# Swaps on a nanobody facing a CoA-binding protein

Target, a CoA-binding protein: MEIQQAITTFLSAPAFAVAGASKNRSKYGNKILRCYLQNGRTAFPINPGCSDVEGHKCYTSISALPEPIESLSIITSPDVTARVVEEAIKSCVRNIWMQPGATHAGAIQRAEDAGLNVISGGPCVLVVLGYQEEA

Starting binder, a nanobody: QVQLVESGGGLVQAGDSLRLSCAASGRTSDLRFMGWFRQAPGKERERVASILFDRGLTDYADSVKGRFTISRDNAKRTLYLQMNTLKPEDTAVYYCAALDRRGKRYWGQGTQVTVSS

Predicted structure:
Amino acid sequence: MEIQQAITTFLSAPAFAVAGASKNRSKYGNKILRCYLQNGRTAFPINPGCSDVEGHKCYTSISALPEPIESLSIITSPDVTARVVEEAIKSCVRNIWMQPGATHAGAIQRAEDAGLNVISGGPCVLVVLGYQEEA
Amino acid sequence: QVQLVESGGGLVQAGDSLRLSCAASGRTSDLRFMGWFRQAPGKERERVASILFDRGLTDYADSVKGRFTISRDNAKRTLYLQMNTLKPEDTAVYYCAALDRRGKRYWGQGTQVTVSS
């Protein structure tokens, strides 16, 4: 799948989840959540260590989400990415976007073998959606 | 294009079993996912169990593993949830959910399950 087509498919989902969301506004996990919100998208933060992010309930895992989610942004360390991808394969997630720094080659292979649409290797959702720091 | 109707809820005592049904009608051949979610009073809705048709997988929330079993009768287009060894914590409205190949979500109206101690 060509990269632009993969991005278009990812963004067509009605709602998103952000694995590696953060309360810290200087971290990309926070900026990515705010990016979705700025663009009028429904987004669910996932971080077992947080109760809320930017006024939104933070969920412990993909399986804890209150509705089926097909598009997942991942902004975690590579080892955590691998574990998140294994959970995503068992869920209704179909599209995965690994932000720069979250890439894990084994996880990419596992997700692609399971038939998921995988974006990695450079594209950043903040650039694609035109993120504005003041919100 | 897909309608989901739950049935089988009720009031039971802790330790009892119930079987929930979700009848699906319409263009059900396009479904990629069916599952059960539940919402207790004052809490957010959570996933209970699911079937991923395109990956041939079932999965369960940790709180129900070993007690609940999800299954599907393709001929009747019916999703089931067998709930054994019910606990007061299982008290909730249970919803059937589905997702088609284009990402459209479908929800049933819900059925109440109440487990008294």
């Amino acid at each position: 799948m060509e990269i632009q087509q993969a991005i278009t498919t990812f963004l067509s989902a009605p709602a998103f989840a952000v694995a590696g969301a953060s309360k810290n506004r200087s971290k990309y996990g926070n900026k990515i959540l705010r990016c979705y919100l700025q663009n009028g998208r429904t987004a669910f933060p996932i971080n077992p260590g947080c109760s809320d992010v930017e006024g939104h309930k933070c969920y412990t895992s993909i399986s804890a989400l209150p509705e089926p989610i097909e598009s997942l942004s991942i902004i975690t360390s590579p080892d955590v990415t691998a574990r998140v991808v294994e959970e995503a394969i068992k869920s209704c997630v179909r599209n995965i976007w690994m932000q720069p720094g979250a890439t894990h080659a084994g996880a990419i292979q596992r997700a692609e073998d399971a038939g998921l649409n995988v974006i990695s290797g450079g594209p950043c959702v903040l650039v694609v959606l035109g993120y504005q720091e003041e919100a | 294009q897909v309608q989901l109707v739950e049935s089988g809820g009720g009031l039971v005592q802790a330790g009892d079993s119930l079987r929930l049904s979700c009848a699906a009608s319409g263009r059900t051949s396009d479904l990629r996912f069916m599952g059960w979610f539940r919402q207790a009073p004052g809490k957010e809705r959570e996933r209970v169990a699911s079937i991923l048709f395109d990956r041939g997988l079932t999965d369960y929330a940790d709180s129900v593993k070993g007690r609940f079993t999800i299954s599907r009768d393709n001929a009747k287009r019916t999703l089931y949830l067998q709930m054994n060894t019910l606990k007061p914590e299982d008290t909730a409205v249970y919803y059937c959910a589905a997702l088609d190949r284009r990402g459209k979500r479908y929800w049933g109206q819900g059925t109440q399950v109440t487990v008294s101690s």

## The site

Residues are numbered sequentially along each chain shown, so the nanobody numbers follow no antibody scheme. Every structure and every binding outcome below was computed by a model; none was measured.

The target's site is mostly loops, with a few helix residues. It offers prolines (P14, P66, P68), acids (E67, E70), bases (K57, K90, R94) and the small, fairly nonpolar C92. In the starting binder's model, F33 lay against target P68 and C92, while L99 met E70 and C92. L52 and L57 covered S91, C92 and K90. Binder R55 hydrogen-bonded to the target backbone at I89, S91 and V93, and R105 formed a salt bridge with E67. Binder R32 sat near target R94, a residue of like charge. The framework took part too: F37, E44, R45, R47 and W107 all touched the target.

Each design below was built on the best one so far, called the parent. The starting binder was the first parent.

## D54N with R105H

Binder D54, in CDR2, only grazed target R94. Binder R105, in CDR3, lay against P14 and P68 and paired with E67. The swaps made the first residue neutral and gave the second a smaller ring.

In comparison to the parent, the binder carrying D54N and R105H was predicted to show a loss of affinity for the target. The model settled on no reliable placement, so the new contacts cannot be read. Losing the charge attraction between R105 and E67 may have contributed. The parent was kept.

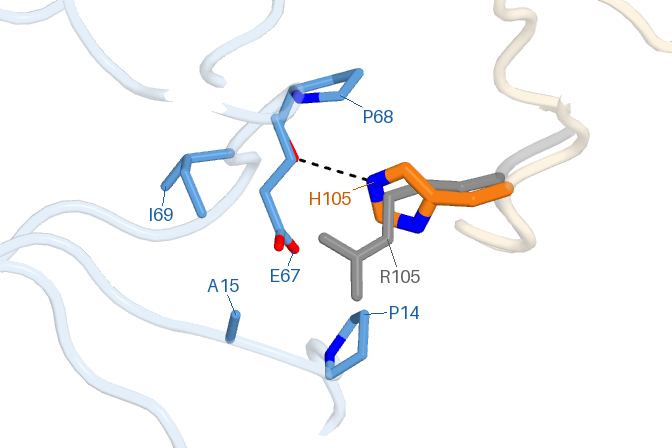
Close-up of R105H with target residues P14, E67 and P68; the old side chain is gray, the new one orange and the target blue. The close-ups each come from a single predicted structure, whose polar contacts are dashed; the discussion ignores those that don't recur across predictions.

## F33R, L99N and R105L

This design changed three contact residues. Binder F33 (CDR1) rested on target P68 and C92, L99 (CDR3) on E70 and C92, and R105 on P14 and P68, with its salt bridge to E67.

Following F33R, L99N and R105L, this binder was predicted to bind the target far less tightly. No trustworthy pose emerged. Two of the swaps put polar or charged groups where nonpolar side chains had met C92, a likely cost, though the three cannot be separated. The starting binder remained the parent.

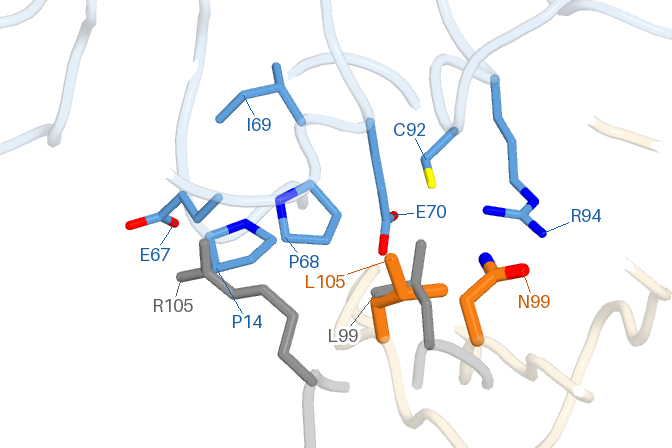
Close-up of R105L and L99N with target residues P14, E67, P68, E70 and C92.

## D54N

Here the CDR2 swap stood alone. Asparagine is close to aspartate in size but carries no charge, and the parent's D54 made only marginal contact with target R94.

D54N by itself was predicted to lower binding sharply. The new side chain's contacts could not be assigned with confidence. The likely reason is the lost negative charge near R94, although so slight a contact does not explain the full size of the drop. The parent was unchanged.

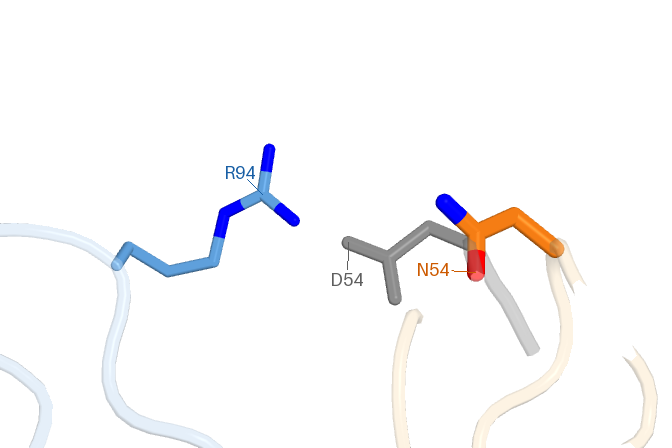
Close-up of D54N, laid onto the earlier design's pose, with target residue R94.

## R55L, D59I and G103E

Binder R55, in CDR2, held the target backbone at I89, S91 and V93 through hydrogen bonds and also lay against I89. D59, nearby in sequence, had no steady partner. G103, in CDR3, just brushed P14 and E70.

Relative to the parent, R55L, D59I and G103E together made the predicted interaction with the target much weaker. The binding pose was too uncertain to interpret. Leucine's side chain cannot hydrogen-bond, so the loss of R55's backbone contacts probably mattered, but the other swaps share the result. The design was set aside.

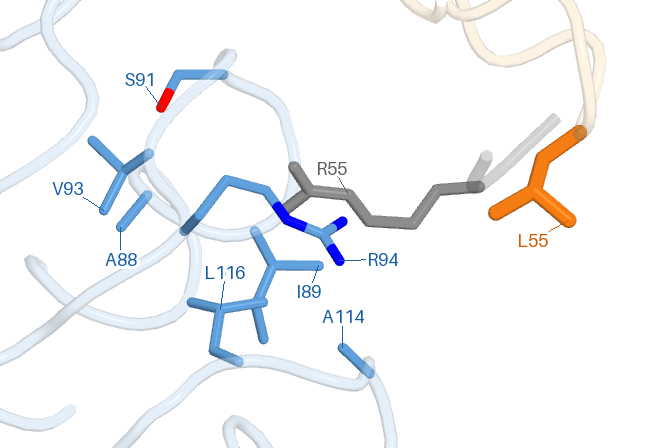
Close-up of R55L, laid onto the earlier design's pose, with target residues I89, S91, V93 and R94.

## R55L, D59T and L99K

R55L returned with different company. Binder R55 still supplied the backbone hydrogen bonds, D59 still lacked a steady contact, and L99 still lay against target E70 and C92.

The predicted effect of R55L, D59T and L99K was strongly unfavorable for binding. Again the model gave no dependable interface. Lysine could attract E70, but its charge is a poor match for the nonpolar contact L99 had made, a possible cost alongside the loss of R55. The starting binder stayed the parent.

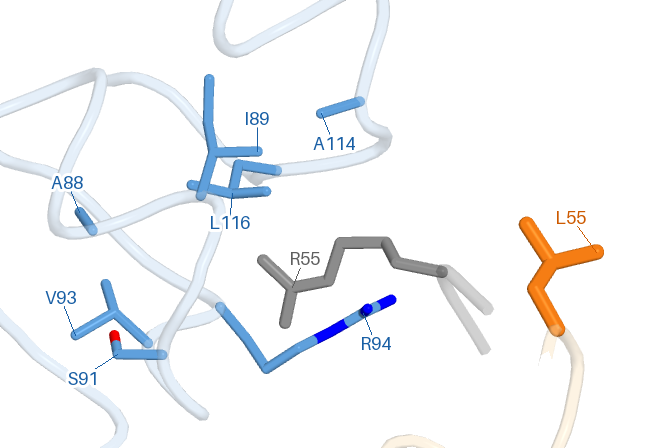
Close-up of R55L, laid onto the earlier design's pose, with target residues I89, S91, V93 and A114.

## L57F with D59M

Binder L57, in CDR2, lay against target K90, and D59 had no steady contact. One swap enlarged a nonpolar side chain; the other replaced an acid with a nonpolar one.

In comparison to the parent, the binder carrying L57F and D59M was predicted to show a large loss of affinity for the target. Its placement was unreliable. The parent's contacts do not explain so large a fall, and the pair cannot be split. Neither swap was carried forward.

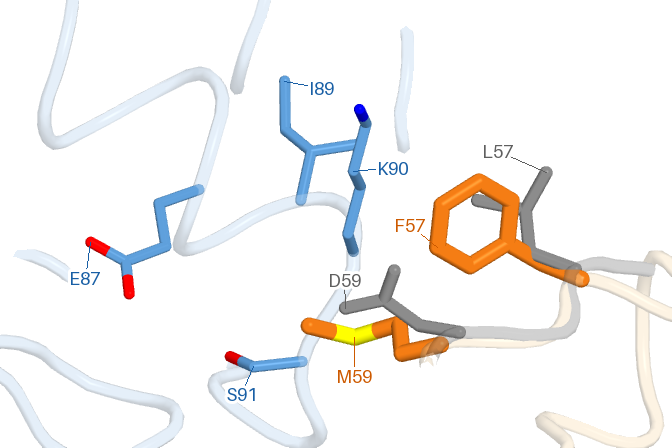
Close-up of L57F and D59M, laid onto the earlier design's pose, with target residues I89, K90 and S91.

## R32F, G103T and R105H

Binder R32, in CDR1, faced the like charge of target R94. G103 only skimmed P14 and E70. R105 lay against P14 and P68 and paired with E67.

Following R32F, G103T and R105H, this binder was predicted to bind the target more tightly. F32 now lay against C92 and R94, T103 lightly touched S12, P14 and E70, and H105 met P14 and hydrogen-bonded to E70. Elsewhere, L99 reached P68, while R55 gave up its bonds to S91 and V93 and gained one to the backbone of A114. Removing the R32–R94 repulsion is a plausible gain, but the credit belongs to the trio. This design became the parent.

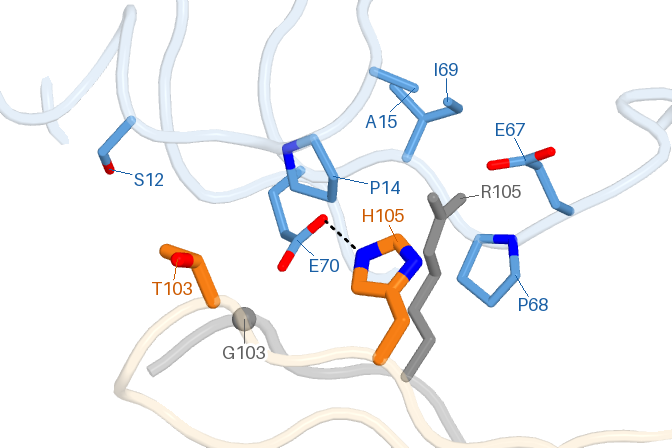
Close-up of R105H and G103T with target residues S12, P14, E67, P68 and E70.

## L52F, D54E and L99R

In the new parent, binder L52 lay against target S91 and C92, D54 formed a salt bridge with R94, and L99 touched P68, E70 and C92.

Here L52F, D54E and L99R were together predicted to lower binding severely. No contact could be read with confidence. D54E kept its charge, so a more likely cost is L99R, which put a large charged group beside P68 and C92. That remains an inference from a triple swap. The parent held.

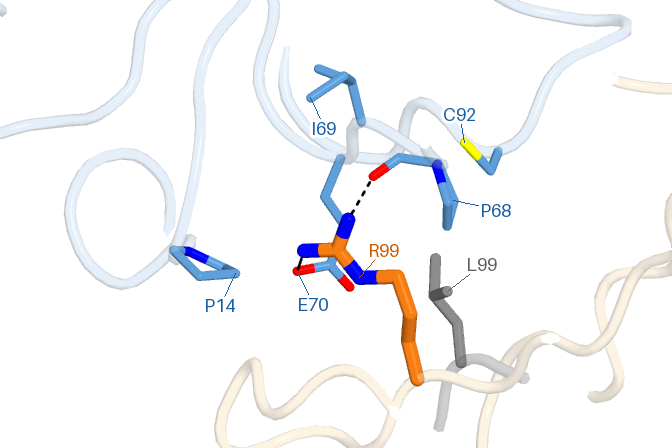
Close-up of L99R with target residues P14, P68, E70 and C92.

## F33M, L57R and H105N

Binder F33 lay against target P68 and C92, L57 now touched K90 only lightly, and H105 met P14 and E70, with a hydrogen bond to E70.

Relative to the parent, F33M, L57R and H105N made the predicted interaction with the target much weaker. The model could not fix the interface. L57R probably hurt by bringing a positive charge toward K90, though its share is unknown. The parent was retained.

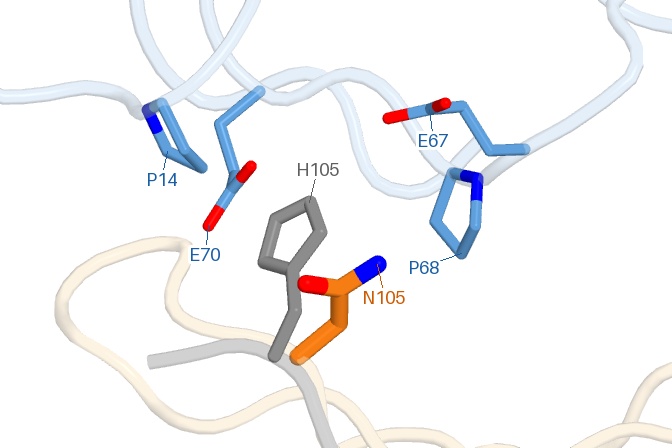
Close-up of H105N, laid onto the earlier design's pose, with target residues P14, E67, P68 and E70.

## L52D with R55V

Both swaps fell in CDR2. Binder L52 covered target S91 and C92. R55 hydrogen-bonded to the backbone of I89 and A114, despite sitting near the like-charged R94.

The predicted effect of L52D and R55V was strongly unfavorable for binding. The resulting pose was not credible enough to list contacts. Valine's side chain cannot replace R55's hydrogen bonds, which may have outweighed any relief from R94, but L52D could be equally to blame. The parent did not change.

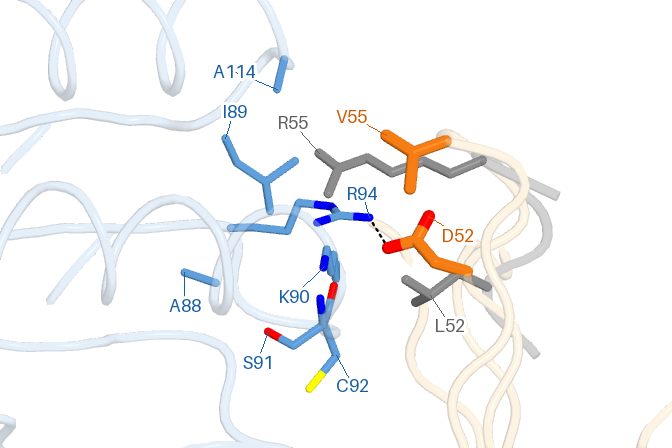
Close-up of L52D and R55V with target residues I89, S91, C92, R94 and A114.

## F32Y with T103G

Binder F32 lay against target C92 and R94, and T103 lightly touched S12, P14 and E70. Tyrosine kept the aromatic ring and added a hydroxyl; glycine removed the side chain at 103.

In comparison to the parent, the binder carrying F32Y and T103G was predicted to show a large loss of affinity for the target. Its interface was left unresolved. Such modest changes in contact do not explain the scale of the loss. The parent stayed in place.

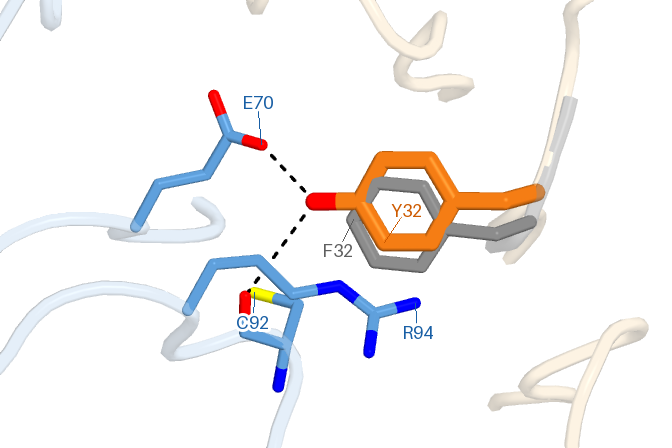
Close-up of F32Y with target residues E70, C92 and R94.

## L99V

This single swap shortened a nonpolar side chain in CDR3. Binder L99 had lain against target P68, E70 and C92.

Following L99V, this binder was predicted to bind the target more tightly. V99 kept all three contacts, and H105 gained one with P68, while L52 lost C92 and R55 lost its bond at A114. The smaller side chain may simply fit better while staying nonpolar. With no other swap present, the predicted gain belongs to L99V, and the design became the parent.

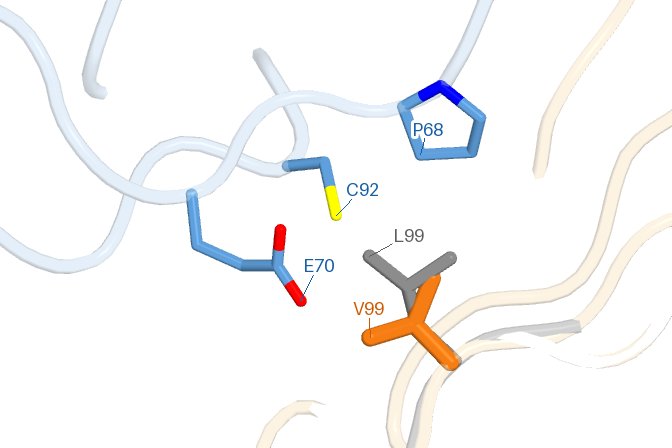
Close-up of L99V with target residues P68, E70 and C92.

## F32M, R101L and H105D

Binder F32 lay against target C92 and R94. R101, in CDR3, sat near the like-charged R94. H105 touched P14, P68 and E70 and hydrogen-bonded to E70.

Here F32M, R101L and H105D were predicted to lower binding severely. The model offered no firm pose. H105D probably introduced repulsion by placing an acid near E70, and removing the R101 charge did not rescue the design. The L99V design remained the parent.

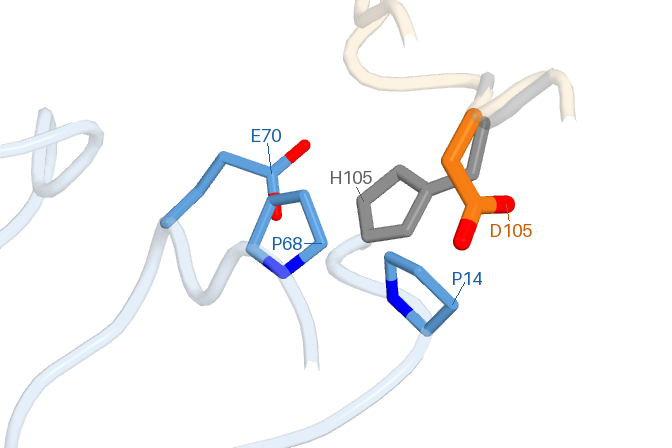
Close-up of H105D, laid onto the earlier design's pose, with target residues P14, P68 and E70.

## D59E with T103M

Binder D59 still had no steady contact, and T103 touched target S12, A13, P14 and E70 only lightly. Both swaps lengthened the side chain; the first kept its negative charge.

Relative to the parent, D59E and T103M made the predicted interaction with the target stronger. M103 lay firmly against S12, A13 and E70, and E59 just reached K90. L52 regained C92 and R55 regained its bond at A114, although V99 let go of C92. Methionine's larger nonpolar surface is a likely contributor, but the two swaps were not tested apart. This design became the parent.

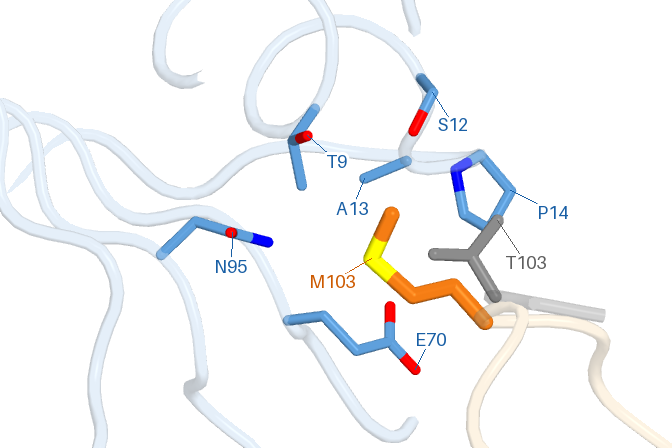
Close-up of T103M with target residues S12, A13, P14 and E70.

## F32Y, L57M and M103F

Binder F32 lay against target C92 and R94, L57 against K90, and M103 against S12, A13 and E70. All three replacements were still largely nonpolar or aromatic.

The predicted effect of F32Y, L57M and M103F was strongly unfavorable for binding. Yet Y32 kept both contacts and added a hydrogen bond to the backbone of C92, M57 stayed on K90, and E59 met K90 more fully. F103 touched A13, E70 and R94 but no longer S12, and R47 lost a hydrogen bond to the backbone of S63. These modest losses do not account for the result. The parent was kept.

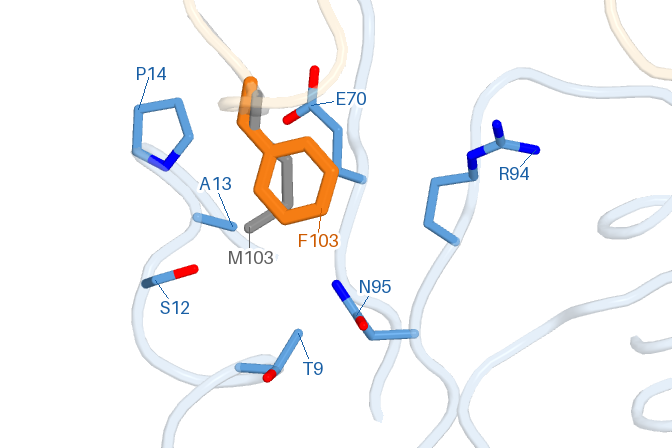
Close-up of M103F with target residues S12, A13, E70 and R94.

## The best design

The best design overall was the one that took in D59E and T103M. Against the starting binder it carries R32F, D59E, L99V, G103M and R105H, and it was predicted to bind far better, with a confidently modelled interface.

Final binder: QVQLVESGGGLVQAGDSLRLSCAASGRTSDLFFMGWFRQAPGKERERVASILFDRGLTEYADSVKGRFTISRDNAKRTLYLQMNTLKPEDTAVYYCAAVDRRMKHYWGQGTQVTVSS

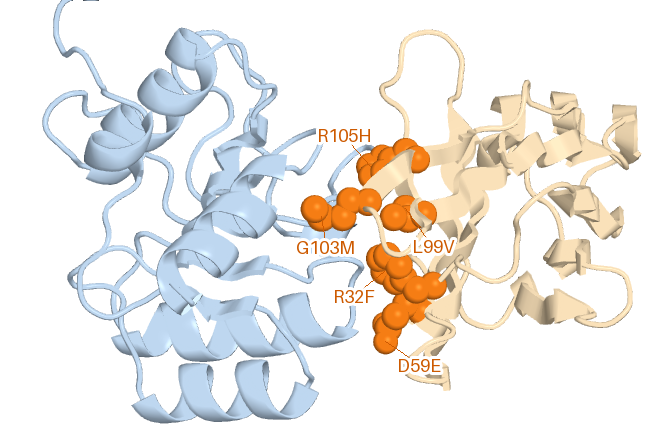
The whole final complex, with the target pale blue, the binder pale orange and the side chains that differ from the start shown as orange spheres.

## What this target wants from a binder

The predictions favor nonpolar side chains against P68 and C92: phenylalanine at binder positions 32 and 33, leucine at 52 and valine at 99. Only L99V was tested alone. Polar or charged replacements at 33, 52 and 99 all appeared in failed designs, but always in company. Tyrosine at 32 failed twice, also in company.

Near target R94, they favor an acid at 54; removing its charge was costly even as a lone swap. R55 seems worth keeping for its backbone hydrogen bonds, since every design that replaced it fell sharply, though never by that swap alone. Leucine at 57 and glutamate at 59 suit the area around K90, and an added positive charge there looks unwise.

Beside S12, A13 and E70, the predictions favor methionine at 103. Histidine at 105 suits P14, P68 and E70, although it also appeared in one weaker design, with D54N. An acid there is best avoided. The framework contacts from F37, E44, R45, R47 and W107 were never varied, so keeping them is the cautious choice rather than a tested lesson.